Mutating a nanobody against a Streptomyces plasmid stabilization protein

An aspartate on a helix stood out in this site on the Streptomyces plasmid stabilization protein, placing a negative charge beside a largely hydrophobic strand.

Target sequence, possibly one domain of the protein: MSHAIAVIATAAAKRLDALAPAAHEAVEQLRRELEDNPRLGVLRGSRGAAGSQVVYRTRIEPRPGTQGLTVVYVYTYAPRPPAVVIISVTPDDPADEPWL

Starting nanobody (VHH): EVQLVESGGGLVQPGGSLRLSCAASGFPFGFFFMSWVRQAPGKGLEWIGRIDTGGSTAYNPSLKSLVTISRDNSKNTLYLQMNSLRAEDTATYYCARVAVDIDDSGNIIIVGMDYWGQGTTVTVSS

In silico complex, binder last:
Amino acid sequence: MSHAIAVIATAAAKRLDALAPAAHEAVEQLRRELEDNPRLGVLRGSRGAAGSQVVYRTRIEPRPGTQGLTVVYVYTYAPRPPAVVIISVTPDDPADEPWL
Amino acid sequence: EVQLVESGGGLVQPGGSLRLSCAASGFPFGFFFMSWVRQAPGKGLEWIGRIDTGGSTAYNPSLKSLVTISRDNSKNTLYLQMNSLRAEDTATYYCARVAVDIDDSGNIIIVGMDYWGQGTTVTVSS
């Protein structure tokens, strides 16, 4: 089994900082899953120079008090070790963030 | 809200050791690179080191032999172990959340440090 580090990029982190605390806990659970299984999401393609970033989408299902979240991440072999980088976190319904 | 709270500072004698803690809340700690920075009285900021989400570290070369950064993602806590302390290590010690991005080649790049704790003061004096 290969392992990867998981990290969140600045734009996604900004979005996440605005979400309710329950969303943070759900994203943290996804982190642990991604470190063990970086390819768990639905393959969406590749991007970057020579397609070096493999793009996946996954979902955090709705829970009591929170909406589901759509998470886009890239899986890359540079830097070492291999990394999963969350590039987008989007609530399924903005009404869960009444200040938006 | 993102919060970082340092603790464990205090008075130590030269040659002593001290372990600082940084308790993180309000964000999924395990997704973030973390850093320690210090500021001696009347001086500028001095970077100590950084730790990635998997525990790999990079240090200021001038401090590498004196410090060890570690983290416990299950406790949302960052640690700084300091050994063989000297009067010049007297400073306020801050933990900071590291902001990253990904470049066209898939490399993780450091953008800066976006949230800082209030710091904990270490005084090394006989």

All structures and binding effects described here were computed, and none was measured. Numbering is sequential along each chain, with no antibody scheme applied.

At the start, binder R97 formed a salt bridge with that aspartate, target D17. CDR1 lay across the helix and strand, CDR2 met the strand, and CDR3 reached target A49 and Q53. Each design mutated the parent, meaning the best nanobody so far.

Design 1. F to L at position 31 and V to A at position 100 came out ahead in the prediction. In CDR1, L31 lost target V27 but kept the packing against target A6, V7, I8, R31 and I86. Backbone hydrogen bonds from binder 31 to target I8 and binder 100 to target T10 survived, and binder I108 gained target V7. Smaller side chains may have eased the fit, though neither mutation was isolated. Both were carried forward.

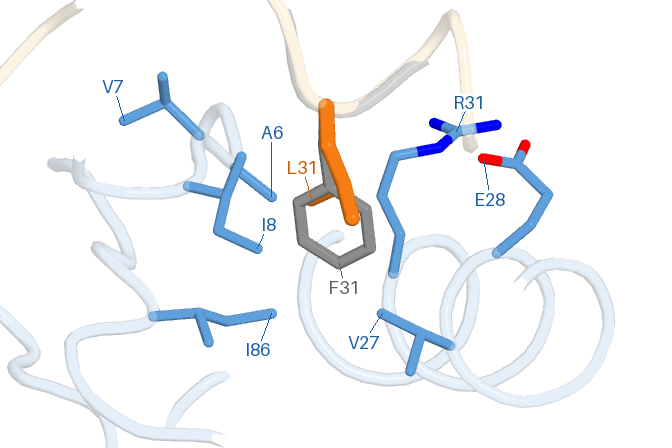
F to L at position 31 near target V7, I8, V27 and R31, with the old side chain gray, the new one orange and target residues blue. Dashes in these pictures mark polar contacts in a single prediction; the description keeps to bonds found in a majority of the models.

Design 2. G to Y at position 30 with R to Y at position 97 gave a far poorer predicted binder, with no reliable pose. G30 had only grazed the target, whereas R97 had paired with target D17. Tyrosine cannot replace that positive charge, although bulk at position 30 could also have hurt.

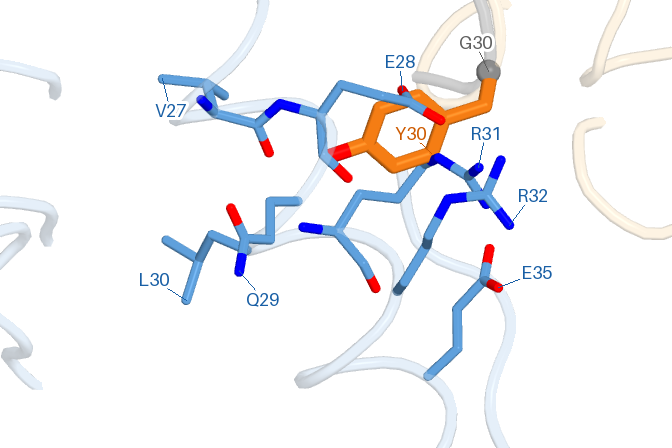
G to Y at position 30, overlaid on the parent's pose near target E28, R31 and R32.

Design 3. With T to V at position 53 and R to Y at position 97, the modelled interaction became much weaker. The nanobody could not be placed with confidence. Valine lacks the hydroxyl through which T53 had bonded to the backbone of target A6, and the partner for target D17 was again missing.

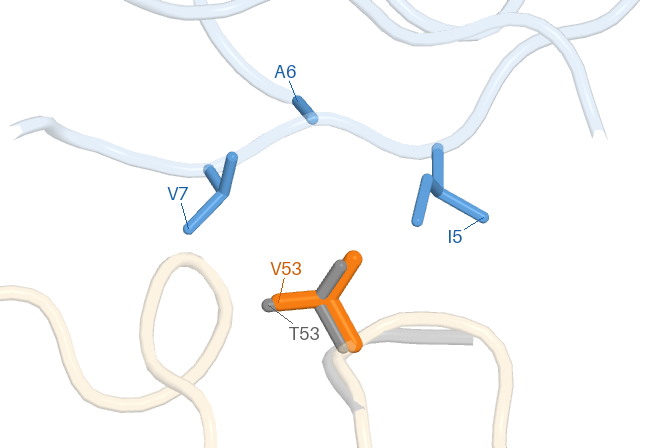
T to V at position 53, overlaid on the parent's pose beside target I5, A6 and V7.

Design 4. A to S at position 100 and I to Y at position 108 were predicted to destabilize the complex greatly. No dependable pose emerged. I108 had rested on target V7 and V85, a hydrophobic surface that may have lacked room for tyrosine, but the serine's share was unknown.

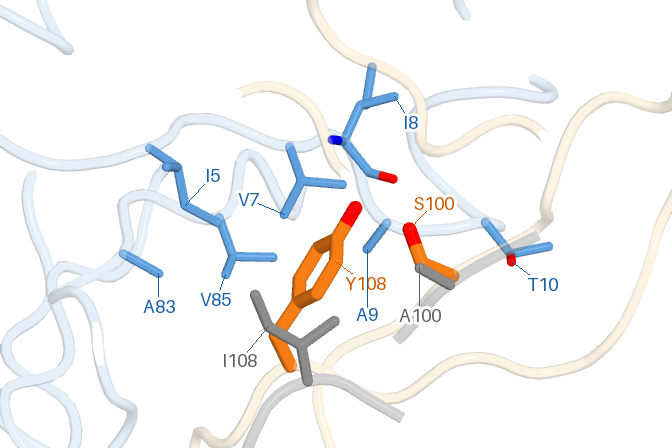
I to Y at position 108 and A to S at position 100, overlaid on the parent's pose near target V7, T10 and V85.

Design 5. N to G at position 107 plus I to L at position 108 fell far behind in the prediction. G107 gave up a faint contact with target P79, while L108 still met target V7 and V85. These small contact changes did not explain so large a loss.

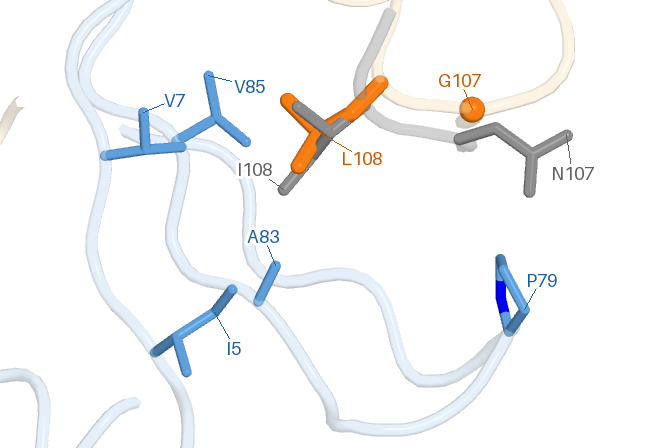
I to L at position 108 and N to G at position 107, with target V7, P79 and V85.

Design 6. F to I at position 33 and A to Y at position 100 sharply weakened the modelled interaction and left the pose uncertain. F33 had covered target V7, and the backbone of A100 had bonded to target T10. Removing one ring may have cost packing, while adding another may have crowded that backbone pairing.

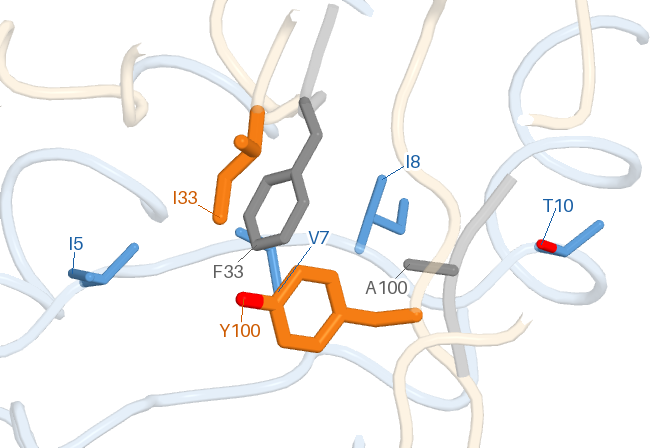
A to Y at position 100 and F to I at position 33, with target I5, V7 and T10.

Design 7. N to G at position 107 alone made a much poorer predicted binder, without a trustworthy pose. N107 had merely brushed target P79, so direct contact seemed an unlikely explanation. Glycine's flexibility may instead have unsettled this stretch of CDR3.

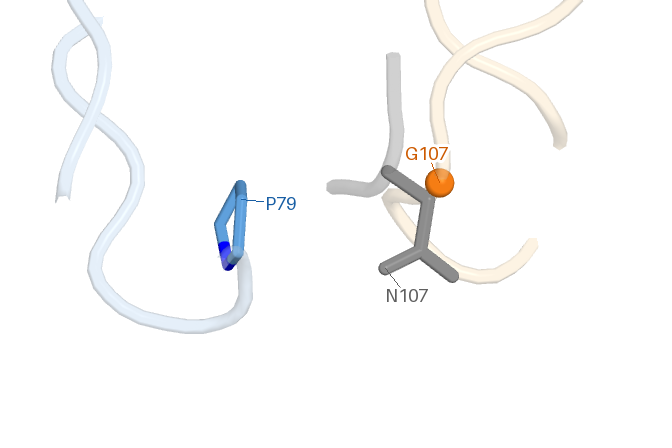
N to G at position 107, overlaid on the parent's pose beside target P79.

Design 8. The prediction put F to P at position 32 with R to L at position 97 far behind the parent. The binding geometry was unresolved. F32 had packed against target I8 and A13, and proline both removes the aromatic ring and constrains the backbone. Leucine cannot form a salt bridge with target D17, so either mutation could have been responsible.

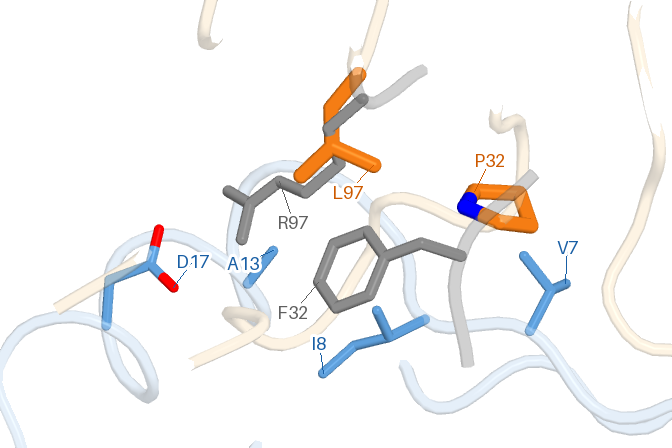
F to P at position 32 and R to L at position 97, overlaid on the parent's pose near target I8, A13 and D17.

Design 9. P to T at position 28 and T to V at position 53 left predicted binding about level, and the parent stayed. T28 traded packing on target L16 and H24 for V27 and bonded to the H24 backbone, while binder G26 lost its bond to that histidine. V53 exchanged its contacts with target A6 for hydrophobic packing on I5 and V7. This apparent tolerance of valine pointed to the loss of R97 as the likelier problem in design 3.

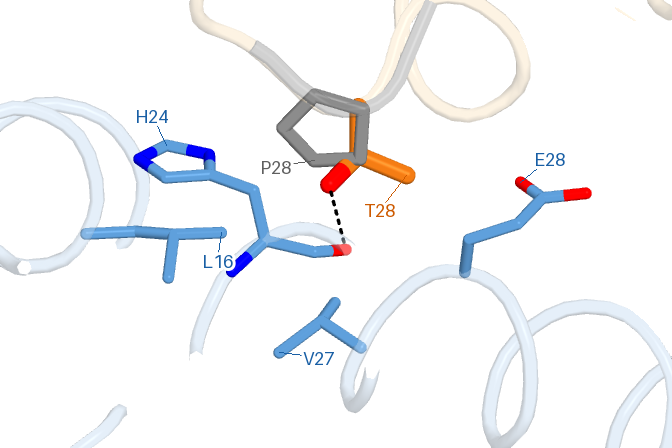
P to T at position 28, with target L16, H24, V27 and E28.

Design 10. F to I at position 32 and D to P at position 104 made little difference to the modelled interaction, and neither was kept. I32 held target I8 but lost A13. P104 preserved the hydrogen bonds to target A49 and Q53, which used the binder's backbone and so apparently needed no acidic side chain. New contacts, from binder V2 to target D17 and binder G30 to target E28, may have offset the losses.

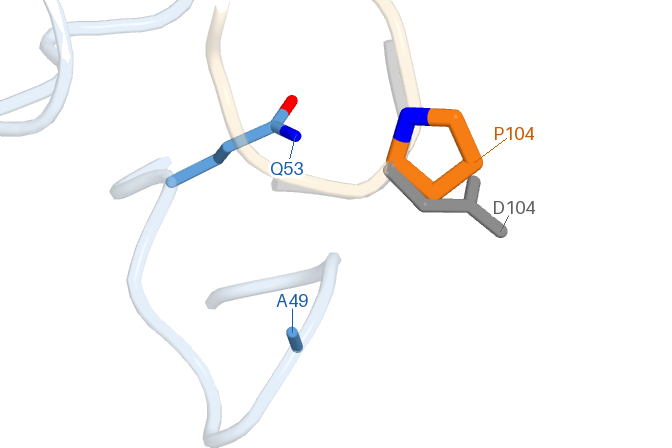
D to P at position 104, with target A49 and Q53.

Design 11. By itself, I to L at position 108 was predicted to destabilize the complex severely. L108 kept target V7 but lost V85, and binder D104 lost its backbone bond to target Q53. The two side chains are equal in size, so branching probably mattered to how CDR3 sat. Losing V85 was a doubtful explanation alone, since leucine had retained it in design 5.

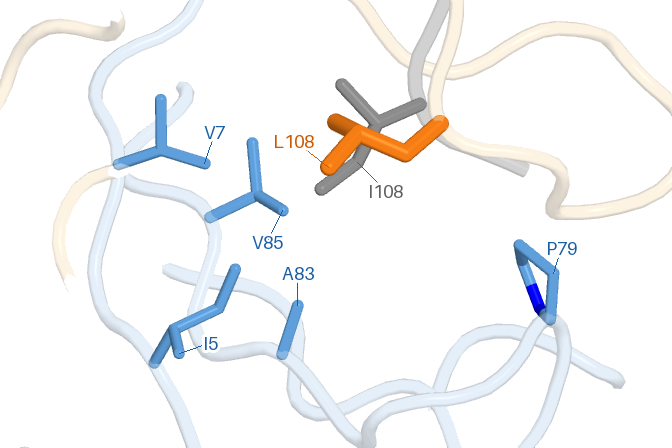
I to L at position 108, with target I5, V7, A83 and V85.

Design 12. P to T at position 28 combined with G to E at position 30 came out far behind in the prediction and gave no convincing pose. T28 had been tolerated in design 9, which cast suspicion on E30. Glutamate may have been repelled by target E28, or the loop may have needed glycine, which would also fit design 2.

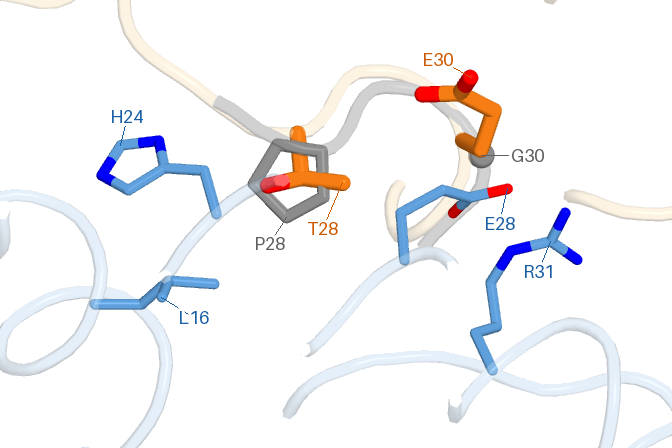
P to T at position 28 and G to E at position 30, with target H24, E28 and R31.

Design 13. With N to Y at position 107, the modelled interaction became stronger. Where asparagine had skimmed target P79, tyrosine packed against target A78. Its ring plausibly covered more of this nonpolar loop than asparagine or glycine could. This design became the parent.

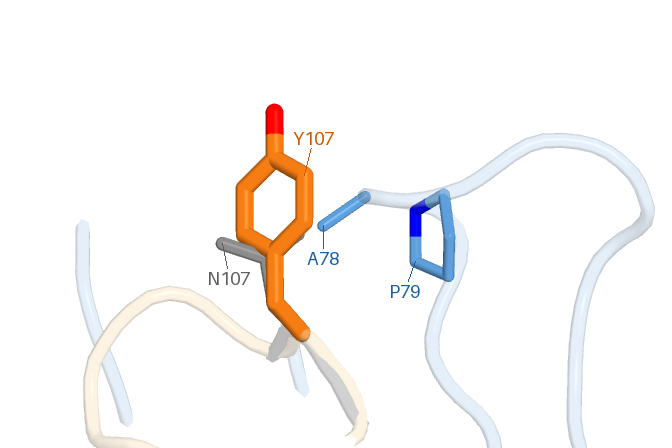
N to Y at position 107, with target A78 and P79.

Design 14. A to Y at position 99 produced a poorer predicted binder. Alanine had scarcely reached target T10, whereas tyrosine packed against T10 and K14. However, binder D114 now lay close to target D17, and repulsion between the two acids may have outweighed the added packing.

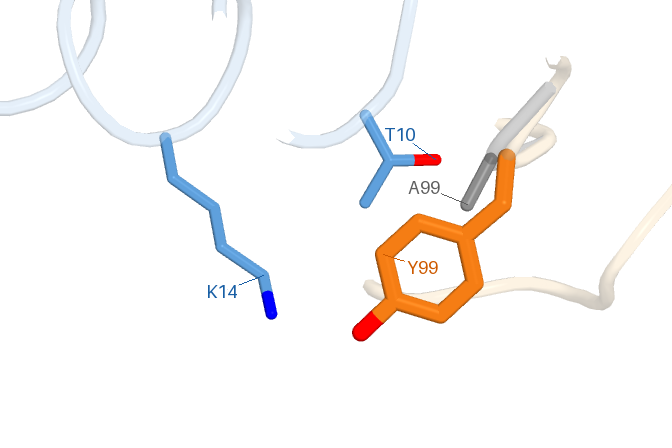
A to Y at position 99, with target T10 and K14.

Design 15. P to A at position 28 and A to V at position 100 were predicted to stabilize the complex. The restored valine packed on target V7 and kept its backbone pairing with T10. A28 lost target L16, but neighboring F29 gained a backbone bond to target E28. Binder L31 shifted from target A6, V7 and I86 toward V27, and binder Y107 gained target P79. Either mutation could have driven this resettling, and both were carried forward.

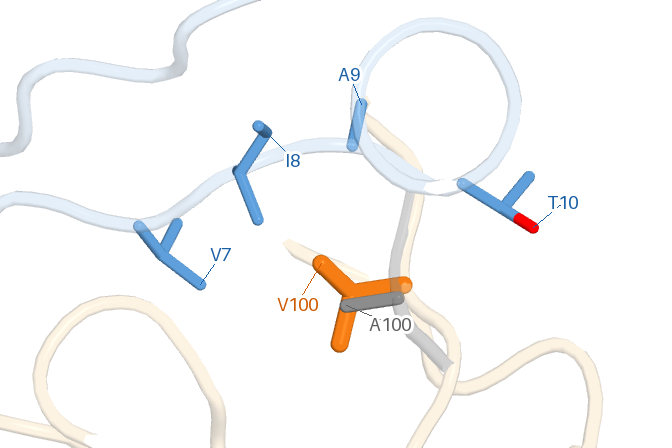
A to V at position 100, with target V7, I8, A9 and T10.

Design 16. A to Q at position 28 and G to S at position 106 made the modelled interaction far weaker. Q28 added packing on target E25, and S106 bonded to target S52. Meanwhile, the backbone bonds from binder F29 to target E28 and binder D104 to target Q53 disappeared, as did binder Y107's contact with target P79. The larger side chains may have displaced both loops.

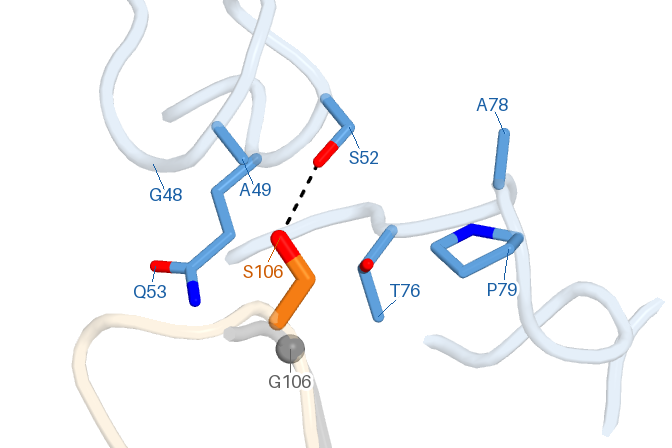
G to S at position 106, with target S52, Q53, T76 and P79.

Design 15 was the best overall, a far better predicted binder than the start, with a confidently modelled interface. It carried P to A at position 28, F to L at position 31 and N to Y at position 107.

Final sequence: EVQLVESGGGLVQPGGSLRLSCAASGFAFGLFFMSWVRQAPGKGLEWIGRIDTGGSTAYNPSLKSLVTISRDNSKNTLYLQMNSLRAEDTATYYCARVAVDIDDSGYIIIVGMDYWGQGTTVTVSS

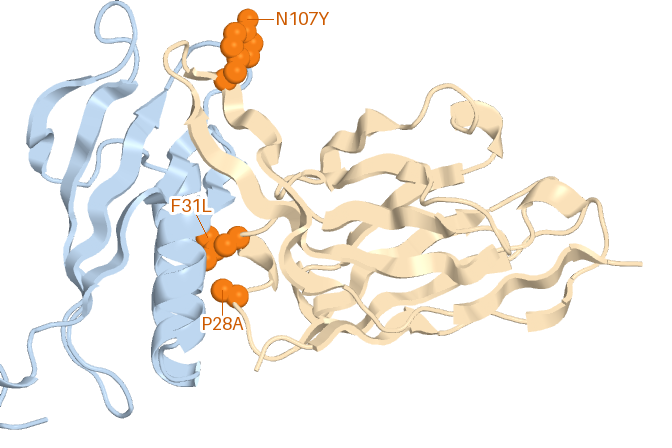
The final complex, with the target pale blue, the binder pale orange and the side chains that differ from the start as orange spheres.

The predictions favored a binder that covered the target's I5 to I8 strand with hydrophobic side chains, here L31, F32, F33 and V100, while making backbone hydrogen bonds to target I8, T10, A49 and Q53. In CDR3, I102 and I108 packed on target V85, with isoleucine preferred at 108 and tyrosine at 107 beside the target's A78 and P79 loop. A positive R97 opposite target D17 also appeared favored, although it was never mutated alone. Binder positions 28, 32, 53 and 104 accepted some variation in paired mutations.

The predictions argued against glycine at binder position 107, leucine at 108 and tyrosine at 99. Less directly, they discouraged replacing the glycines at 30 and 106 or putting a bulky ring at 100. Extra side-chain contacts brought no predicted benefit when like charges drew together or both CDR1 and CDR3 lost backbone bonds.